The target was a bacterial DUF6984 domain-containing protein.

Target sequence: MELNRKPTNQEVKLITLLLDKSGLSFPDDWYKKLLVCQINDGEMRSLHLFPEGKIIENRSFGEQISEYQFKDSDGVDVIVSLNIDDNGELFELDIWKTNFEKLIQLPD

Starting nanobody (VHH) binder, numbered sequentially along the chain: QLQLVESGGGLVQAGGSMRLSCAASGSIGRQLMGWHRQAPGKQRELVAAIYGENIYYDDSVKGRFTISRDNTKNTVYLQMNSLKVEDTAVYYCARIIGVTAKSSYWGQGTQVTVSS

Modelled complex:
Amino acid sequence: MELNRKPTNQEVKLITLLLDKSGLSFPDDWYKKLLVCQINDGEMRSLHLFPEGKIIENRSFGEQISEYQFKDSDGVDVIVSLNIDDNGELFELDIWKTNFEKLIQLPD
Amino acid sequence: QLQLVESGGGLVQAGGSMRLSCAASGSIGRQLMGWHRQAPGKQRELVAAIYGENIYYDDSVKGRFTISRDNTKNTVYLQMNSLKVEDTAVYYCARIIGVTAKSSYWGQGTQVTVSS
């Protein structure tokens, strides 16, 4: 069961890294009212992102603004992308383990 | 909403080749795109996926199929060579959000039939 929740510290750290890589400016407090919902993606831990606590279901993908690659604990490459919607708001954190297996560990 | 339209399917003899196309109604950028197939009486299975330069192939098609994308045309391709009768299926293009079908955008599918 997936519930709308506050992001974990690990999730905030990862999104912060991706925001920094994007070169775009976001408010310093972007995370304070952010809600997340884990996508049922075979436990790769992708997230729908809901800035300012606003749960809006009919948002459209705009663009990917950054990506980051790391190796999971089993040595398999994992690609993370940060996407905004067509209004420029945080939309999703997409996590793809490249063998389509369960993600073991988010990076520190 | 993103719409995906598959094309290029049809009838082909074993050993032949075929190229499938998936046209997207909007920008797909570097996003994870994939091809799935469903043979009669079987579950839909992932065939190939692409994210930027990163590519996955199911073992059953490795070396015979090639996935590629053309971002200027918002189109993903599946080049299928050395086709076998067991490749007969409906092929679906998807924008994959996670690995589950519930979270993905799907096209309508295109039939590929490989005759002996």

All structures and outcomes described here were computational predictions, and none was measured experimentally.

The first binder mutant, Asn54Gln/Tyr56Ser, probably underperformed the starting sequence in silico and was not kept. In CDR2, Asn54 had rested against target Ile79 and Trp96, and Tyr56 against target Phe100. The mutant could not be placed reliably on the target. Losing an aromatic ring beside this hydrophobic patch was a plausible cost, although the longer amide at position 54 may also have mattered.

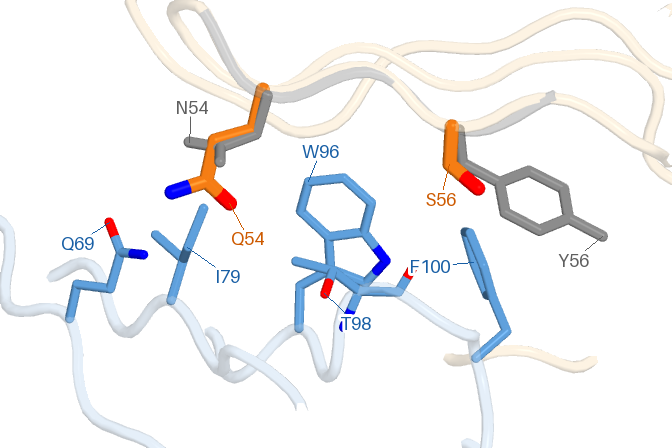
Asn54Gln/Tyr56Ser overlaid on the parent complex near target Ile79, Trp96 and Phe100, with old side chains in gray, new ones in orange and target residues in blue. Throughout, dashed lines are the polar contacts of just the one model drawn; the text counts only contacts that most of the models share.

Arg30Ser, in CDR1, was predicted to impair binding. Binder Arg30 had lain against target Glu67 and formed a salt bridge with it. Serine lacks both the charge and the reach for that pairing, and the mutant had no well-defined binding mode, suggesting that the bridge helped to orient the nanobody. Arginine was retained.

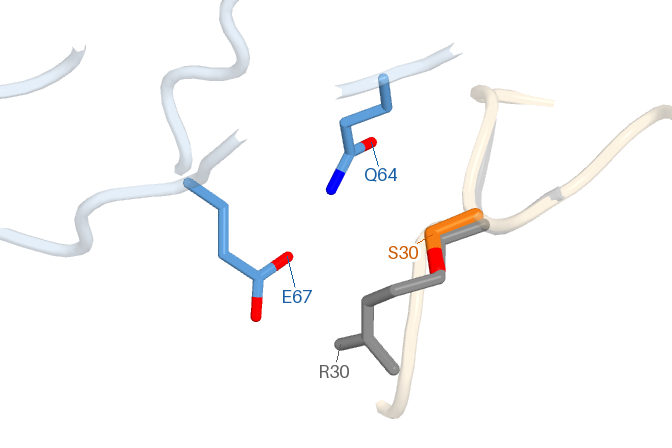
Arg30Ser overlaid on the parent complex, with target Gln64 and Glu67.

The CDR3 mutant Ile97Leu outperformed the starting design in silico and became the parent sequence. Isoleucine and leucine both made only marginal contact with target Ile39, Glu92 and Asp94, so these contacts did not explain the gain. Moving the side-chain branch one carbon away from the backbone may have suited the loop's conformation while preserving its hydrophobicity.

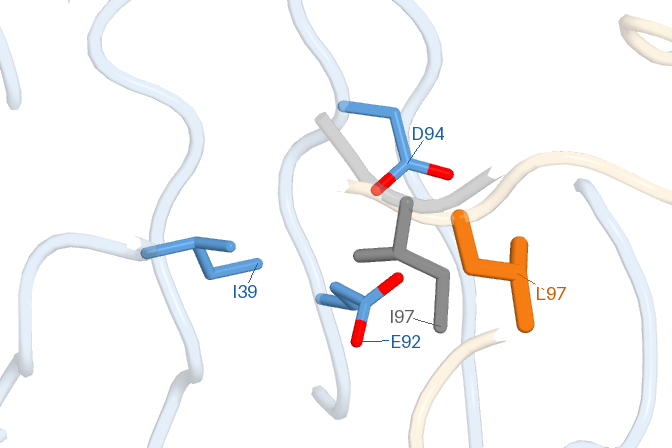
Ile97Leu beside target Ile39, Glu92 and Asp94.

Leu32Asp/Tyr105Asp was predicted to impair binding severely and was discarded. Leu32 in CDR1 had packed against target Trp96, while Tyr105 in CDR3 had grazed target Phe61. No dependable complex emerged for the mutant. Carboxylates are costly to strip of water beside aromatic surfaces, and either mutation could have incurred that penalty.

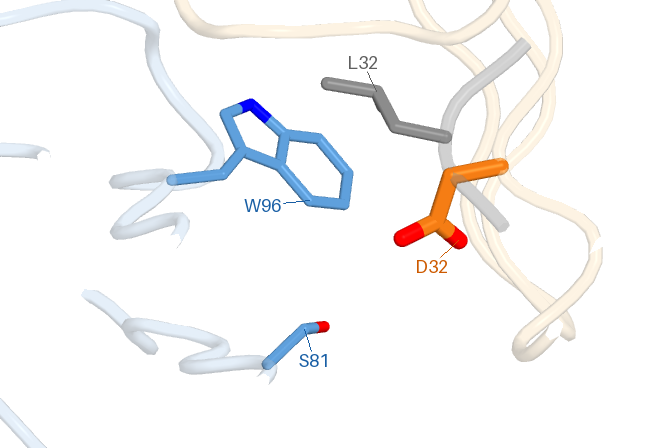
Leu32Asp with target Ser81 and Trp96.

Tyr56Pro/Tyr105His underperformed the parent sequence by a wide margin in silico. Binder Tyr56 had covered target Asn99 and Phe100, whereas binder Tyr105 had only brushed target Phe61; the mutant's contacts were uncertain. Proline removed an aromatic surface and may have distorted the local strand, but its effect could not be separated from that of histidine. Both tyrosines stayed.

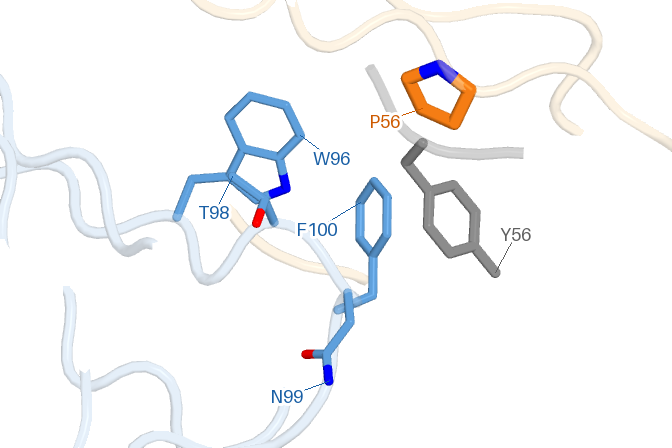
Tyr56Pro near target Trp96, Thr98, Asn99 and Phe100.

The CDR2 pair Ala49Leu/Tyr51Lys was predicted to impair binding greatly and was dropped. Binder Ala49 had sat against target Phe100. Binder Tyr51 had hydrogen-bonded to target Gln64 and Glu67 while packing against Glu67, Ile79 and Trp96. The mutant's orientation was unresolved. Leucine may have crowded the alanine site, and lysine may have brought an unfavorable charge onto the hydrophobic patch.

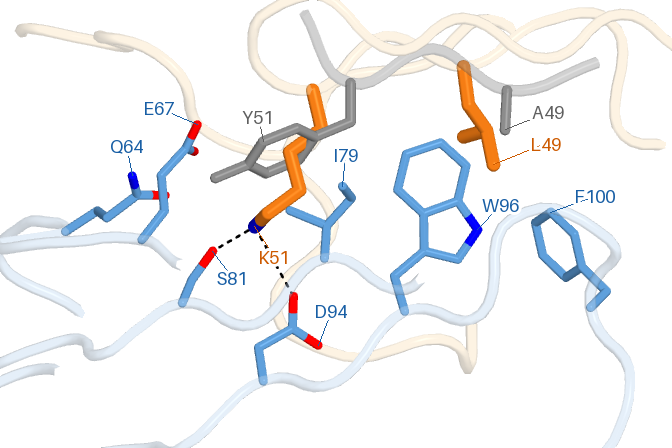
Ala49Leu/Tyr51Lys among target Gln64, Glu67, Ile79, Trp96 and Phe100.

Val99Gly/Ser103Gly left predicted binding essentially unchanged, and the parent sequence was kept. In CDR3, Val99 had packed against target Asn40 and Asp41, whereas Gly99 only skimmed target Asp41, Met44, Ile95, Trp96 and Phe100. Binder Ser103 had lightly touched target His48 and Glu92, and its replacement had no persistent partner. Neither original side chain appeared essential.

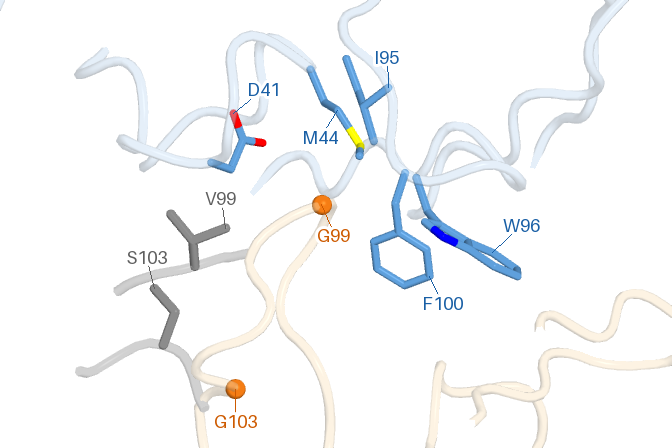
Val99Gly/Ser103Gly, with the parent binder overlaid on the mutant complex, near target Asp41, Met44, Ile95, Trp96 and Phe100.

The single mutant Ala49Val underperformed sharply in silico and was not adopted. The alanine methyl group had met target Phe100, and with just two more carbons there, the nanobody could no longer be positioned with confidence. This suggested a tight space at binder position 49, consistent with the earlier mutant that carried leucine there.

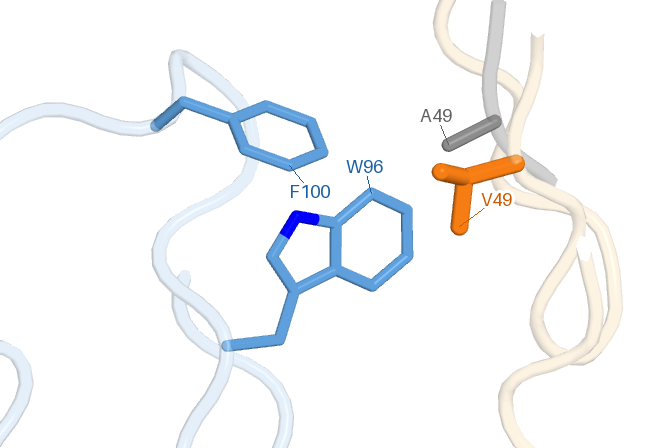
Ala49Val next to target Trp96 and Phe100.

For Leu32Phe/Tyr56Met, binding was predicted to be heavily impaired, and the parent sequence stood. Binder Leu32 had contacted target Trp96, and binder Tyr56 had contacted target Asn99 and Phe100; no trustworthy contacts could be assigned afterward. Both replacements were hydrophobic, so shape probably mattered at one or both sites, with phenylalanine perhaps too bulky or methionine a poor substitute for a flat ring.

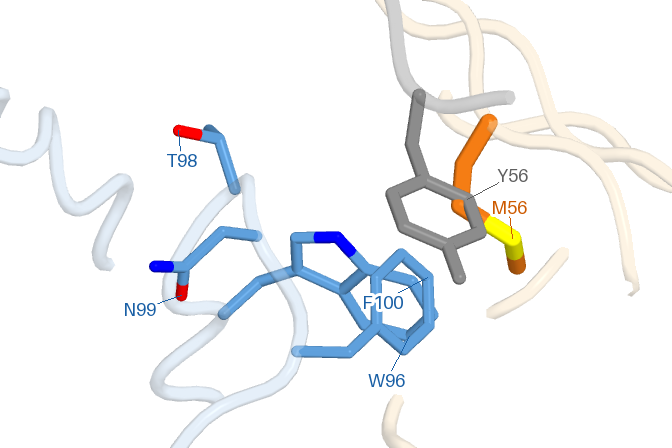
Tyr56Met alongside target Trp96, Thr98, Asn99 and Phe100.

Leu32Phe/Tyr51Phe greatly underperformed in silico and was set aside. The mutant adopted no clear position on the target. Phenylalanine at binder position 51 kept the ring but lacked the hydroxyl suited to hydrogen bonding with target Gln64 and Glu67. That loss may have mattered, but so may crowding of target Trp96 by Leu32Phe, which this mutant shared with the preceding one.

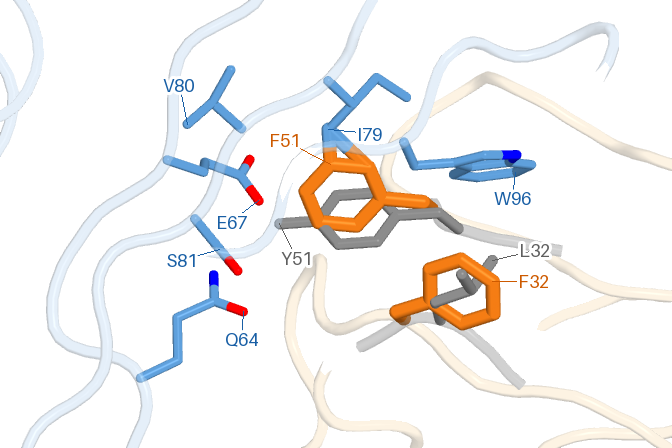
Leu32Phe/Tyr51Phe with target Gln64, Glu67, Ile79, Ser81 and Trp96.

In CDR3, Leu97Asp/Ser103Glu was predicted to impair binding drastically, and neither mutation was retained. Binder Leu97 had lain at the edge of target Ile39, Glu92 and Asp94, and binder Ser103 at the edge of target His48 and Glu92. Although the mutant complex was too uncertain to interpret, adding two negative charges near these target carboxylates probably caused repulsion.

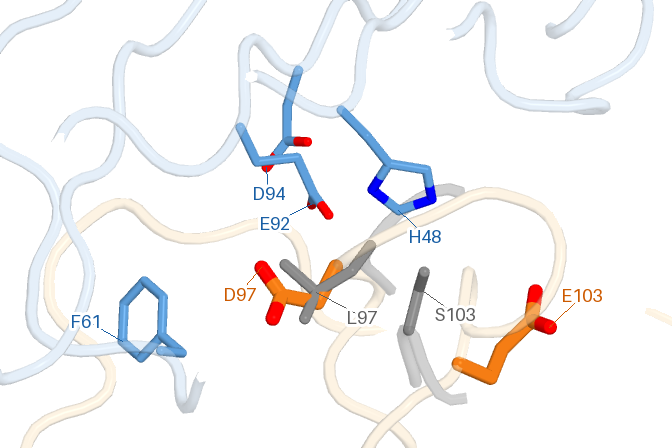
Leu97Asp/Ser103Glu overlaid on the parent complex, with target His48, Phe61, Glu92 and Asp94.

Tyr51Ile/Arg95Tyr underperformed severely in silico and was discarded. Isoleucine could not reproduce the side-chain hydrogen bonds from binder Tyr51 to target Gln64 and Glu67. Binder Arg95 had made only glancing contact with target Phe61, Asn83 and Asp94, but its charge may have complemented the acidic surface. The mutant lacked a reliable orientation, and either loss could have been responsible.

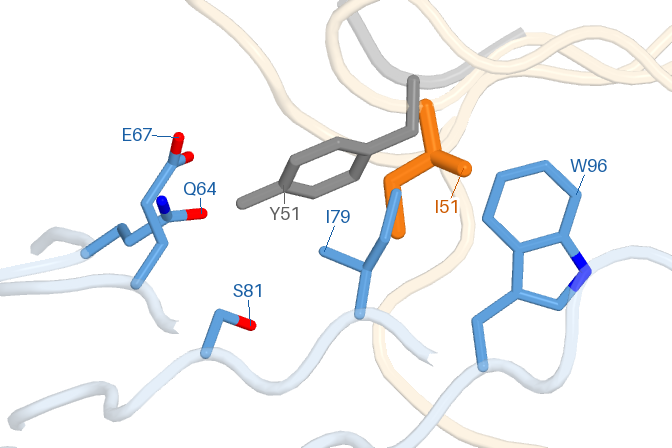
Tyr51Ile overlaid on the parent complex, near target Gln64, Glu67, Ile79 and Trp96.

Tyr51Arg/Tyr56Lys was predicted to impair binding strongly and was not carried forward. Between them, the two binder tyrosines had covered target Ile79, Trp96 and Phe100, and without them no convincing arrangement was found. Flexible, positively charged side chains were presumably a poor match for this hydrophobic surface, even with target Glu67 nearby.

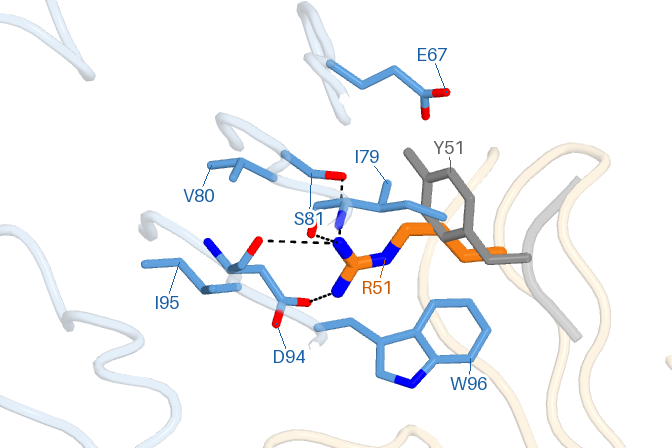
Tyr51Arg among target Glu67, Ile79, Ser81, Asp94 and Trp96.

Tyr51Gln/Val99Asn was predicted to improve binding and became the parent sequence. Binder Gln51 lost the tyrosine's hydrogen bonds to target Gln64 and Glu67, but still packed against target Ile79 and Trp96 and formed a hydrogen bond to target Ser81. Binder residue 99 moved from target Asn40 and Asp41 to target Phe100, while binder Leu97 settled more closely against target Ile39, Glu92 and Asp94. Glutamine may have suited position 51 because, like tyrosine, it combines packing and hydrogen bonding without a charge. The gain could not, however, be assigned to either mutation alone.

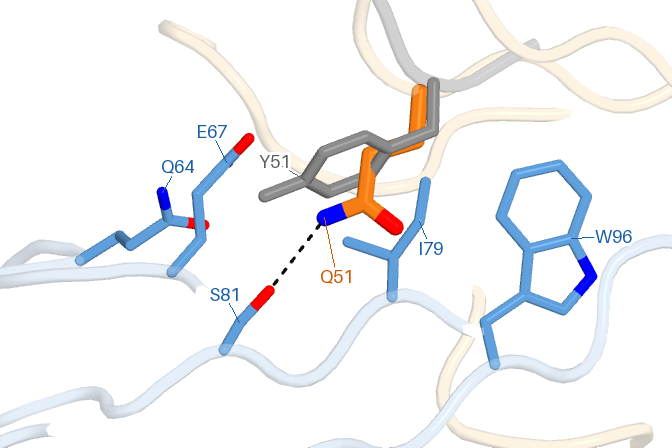
Tyr51Gln with target Gln64, Glu67, Ile79, Ser81 and Trp96.

Against this parent sequence, Gln51Leu/Thr100Pro underperformed by a large margin in silico and was dropped. Binder Leu51 preserved packing with target Ile79 and Trp96 but lost the hydrogen bond to target Ser81. Binder Thr100 had grazed target Asn40; proline instead lay against target Phe100, with which binder Asn99 lost contact. The missing hydrogen bond, a rearranged CDR3, or both may have accounted for the decline.

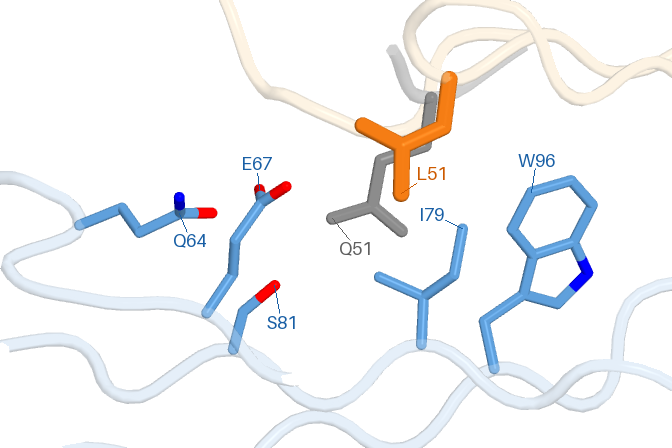
Gln51Leu beside target Gln64, Glu67, Ile79, Ser81 and Trp96.

Gln31Ile/Lys102Tyr outperformed the parent sequence in silico and replaced it. Binder Ile31 packed against target Phe61 as glutamine had, but offered the ring a wholly nonpolar side chain. Binder Lys102 had made no lasting target contact, whereas Tyr102 lay along target Ile39, Asn40 and Asp41 and hydrogen-bonded to both the backbone and the side chain of Asn40. Hydrogen bonds also appeared from binder Gln51 to target Gln64, from binder Asn54 to target Gln69, and from binder Tyr105 to the backbone of target Phe61. The new tyrosine contacts offered a likely explanation, although this mutant did not separate the two contributions.

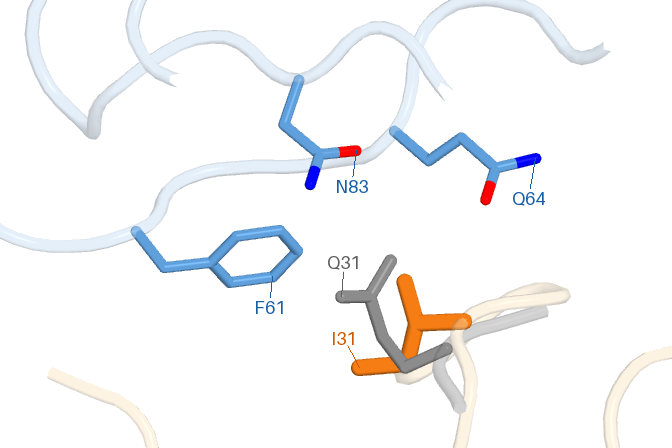
Gln31Ile near target Phe61, Gln64 and Asn83.

Ile31Ser was predicted to impair binding, so isoleucine was retained. Where binder Ile31 had rested against target Phe61, serine made only faint contact with target Phe61 and Gln64. Because both glutamine and isoleucine had packed against that ring, position 31 appeared to need a side chain large enough to reach it.

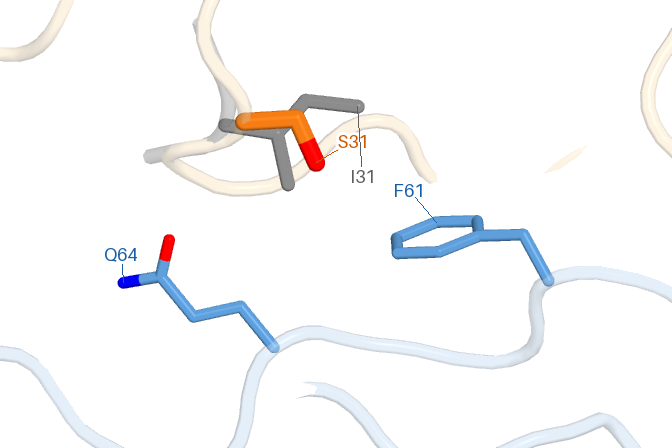
Ile31Ser with target Phe61 and Gln64.

The binder mutant Asn99Asp performed on a par with the parent sequence in silico and was not adopted. Asparagine had packed against target Asp41, while aspartate only brushed target Asn40 and Asp41. Like charges may have loosened the contact, but at no evident cost, in keeping with the earlier tolerance of glycine at this position.

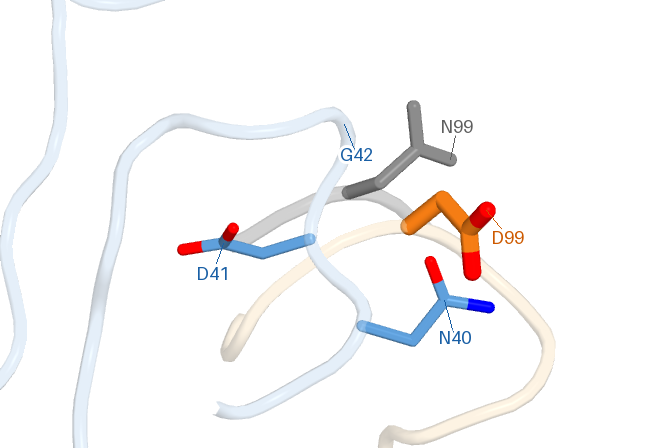
Binder Asn99Asp beside target Asn40, Asp41 and Gly42.

The best design overall carried Gln31Ile/Tyr51Gln/Ile97Leu/Val99Asn/Lys102Tyr. It far outperformed the starting nanobody in silico, and its interface was predicted with moderate confidence.

Final sequence: QLQLVESGGGLVQAGGSMRLSCAASGSIGRILMGWHRQAPGKQRELVAAIQGENIYYDDSVKGRFTISRDNTKNTVYLQMNSLKVEDTAVYYCARILGNTAYSSYWGQGTQVTVSS

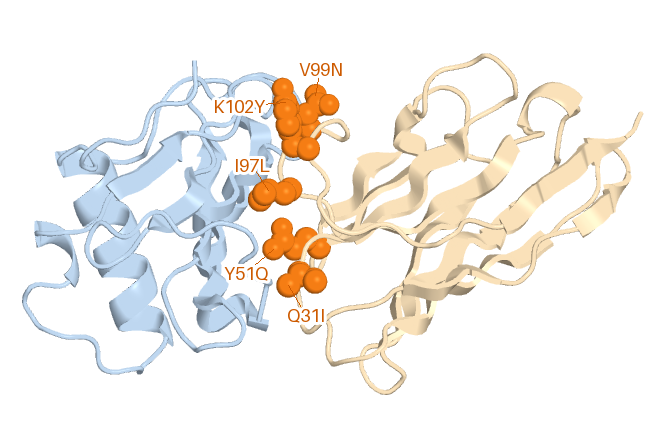
The whole final complex, with the target in pale blue, the binder in pale orange and side chains that differ from the start as orange spheres.

Taken together, the predictions favored a binder that closely fitted the hydrophobic patch of target Ile79, Trp96 and Phe100. Binder Leu32, Leu46, Ala49, Gln51, Asn54, Tyr56 and Ile96 covered this surface. The clearest preference was for a very small side chain at position 49. Double mutants also pointed, less directly, to leucine at 32, an aromatic ring at 56, and an uncharged residue at 51 able both to pack and to hydrogen-bond.

Around this patch, the predictions favored positive charges facing target carboxylates: binder Arg30 paired with target Glu67, and in the final model binder Arg95 paired with target Glu92. Target Phe61 was best served by a sizable side chain such as isoleucine at binder position 31, accompanied by binder Arg95 and Tyr105. In CDR3, leucine was preferred at 97, beside a backbone hydrogen bond from binder Gly98 to target Asp94, and tyrosine at 102 extended the interface over target Ile39 to Asp41. Binder position 99 was comparatively permissive.

The predictions disfavored enlarging binder residue 49 or shortening residue 30 or 31 to serine. On the weaker evidence of paired mutations, they also argued against charged or purely hydrophobic side chains at 51, aspartate or phenylalanine at 32, loss of the ring at 56, and acidic residues facing target Glu92 and Asp94.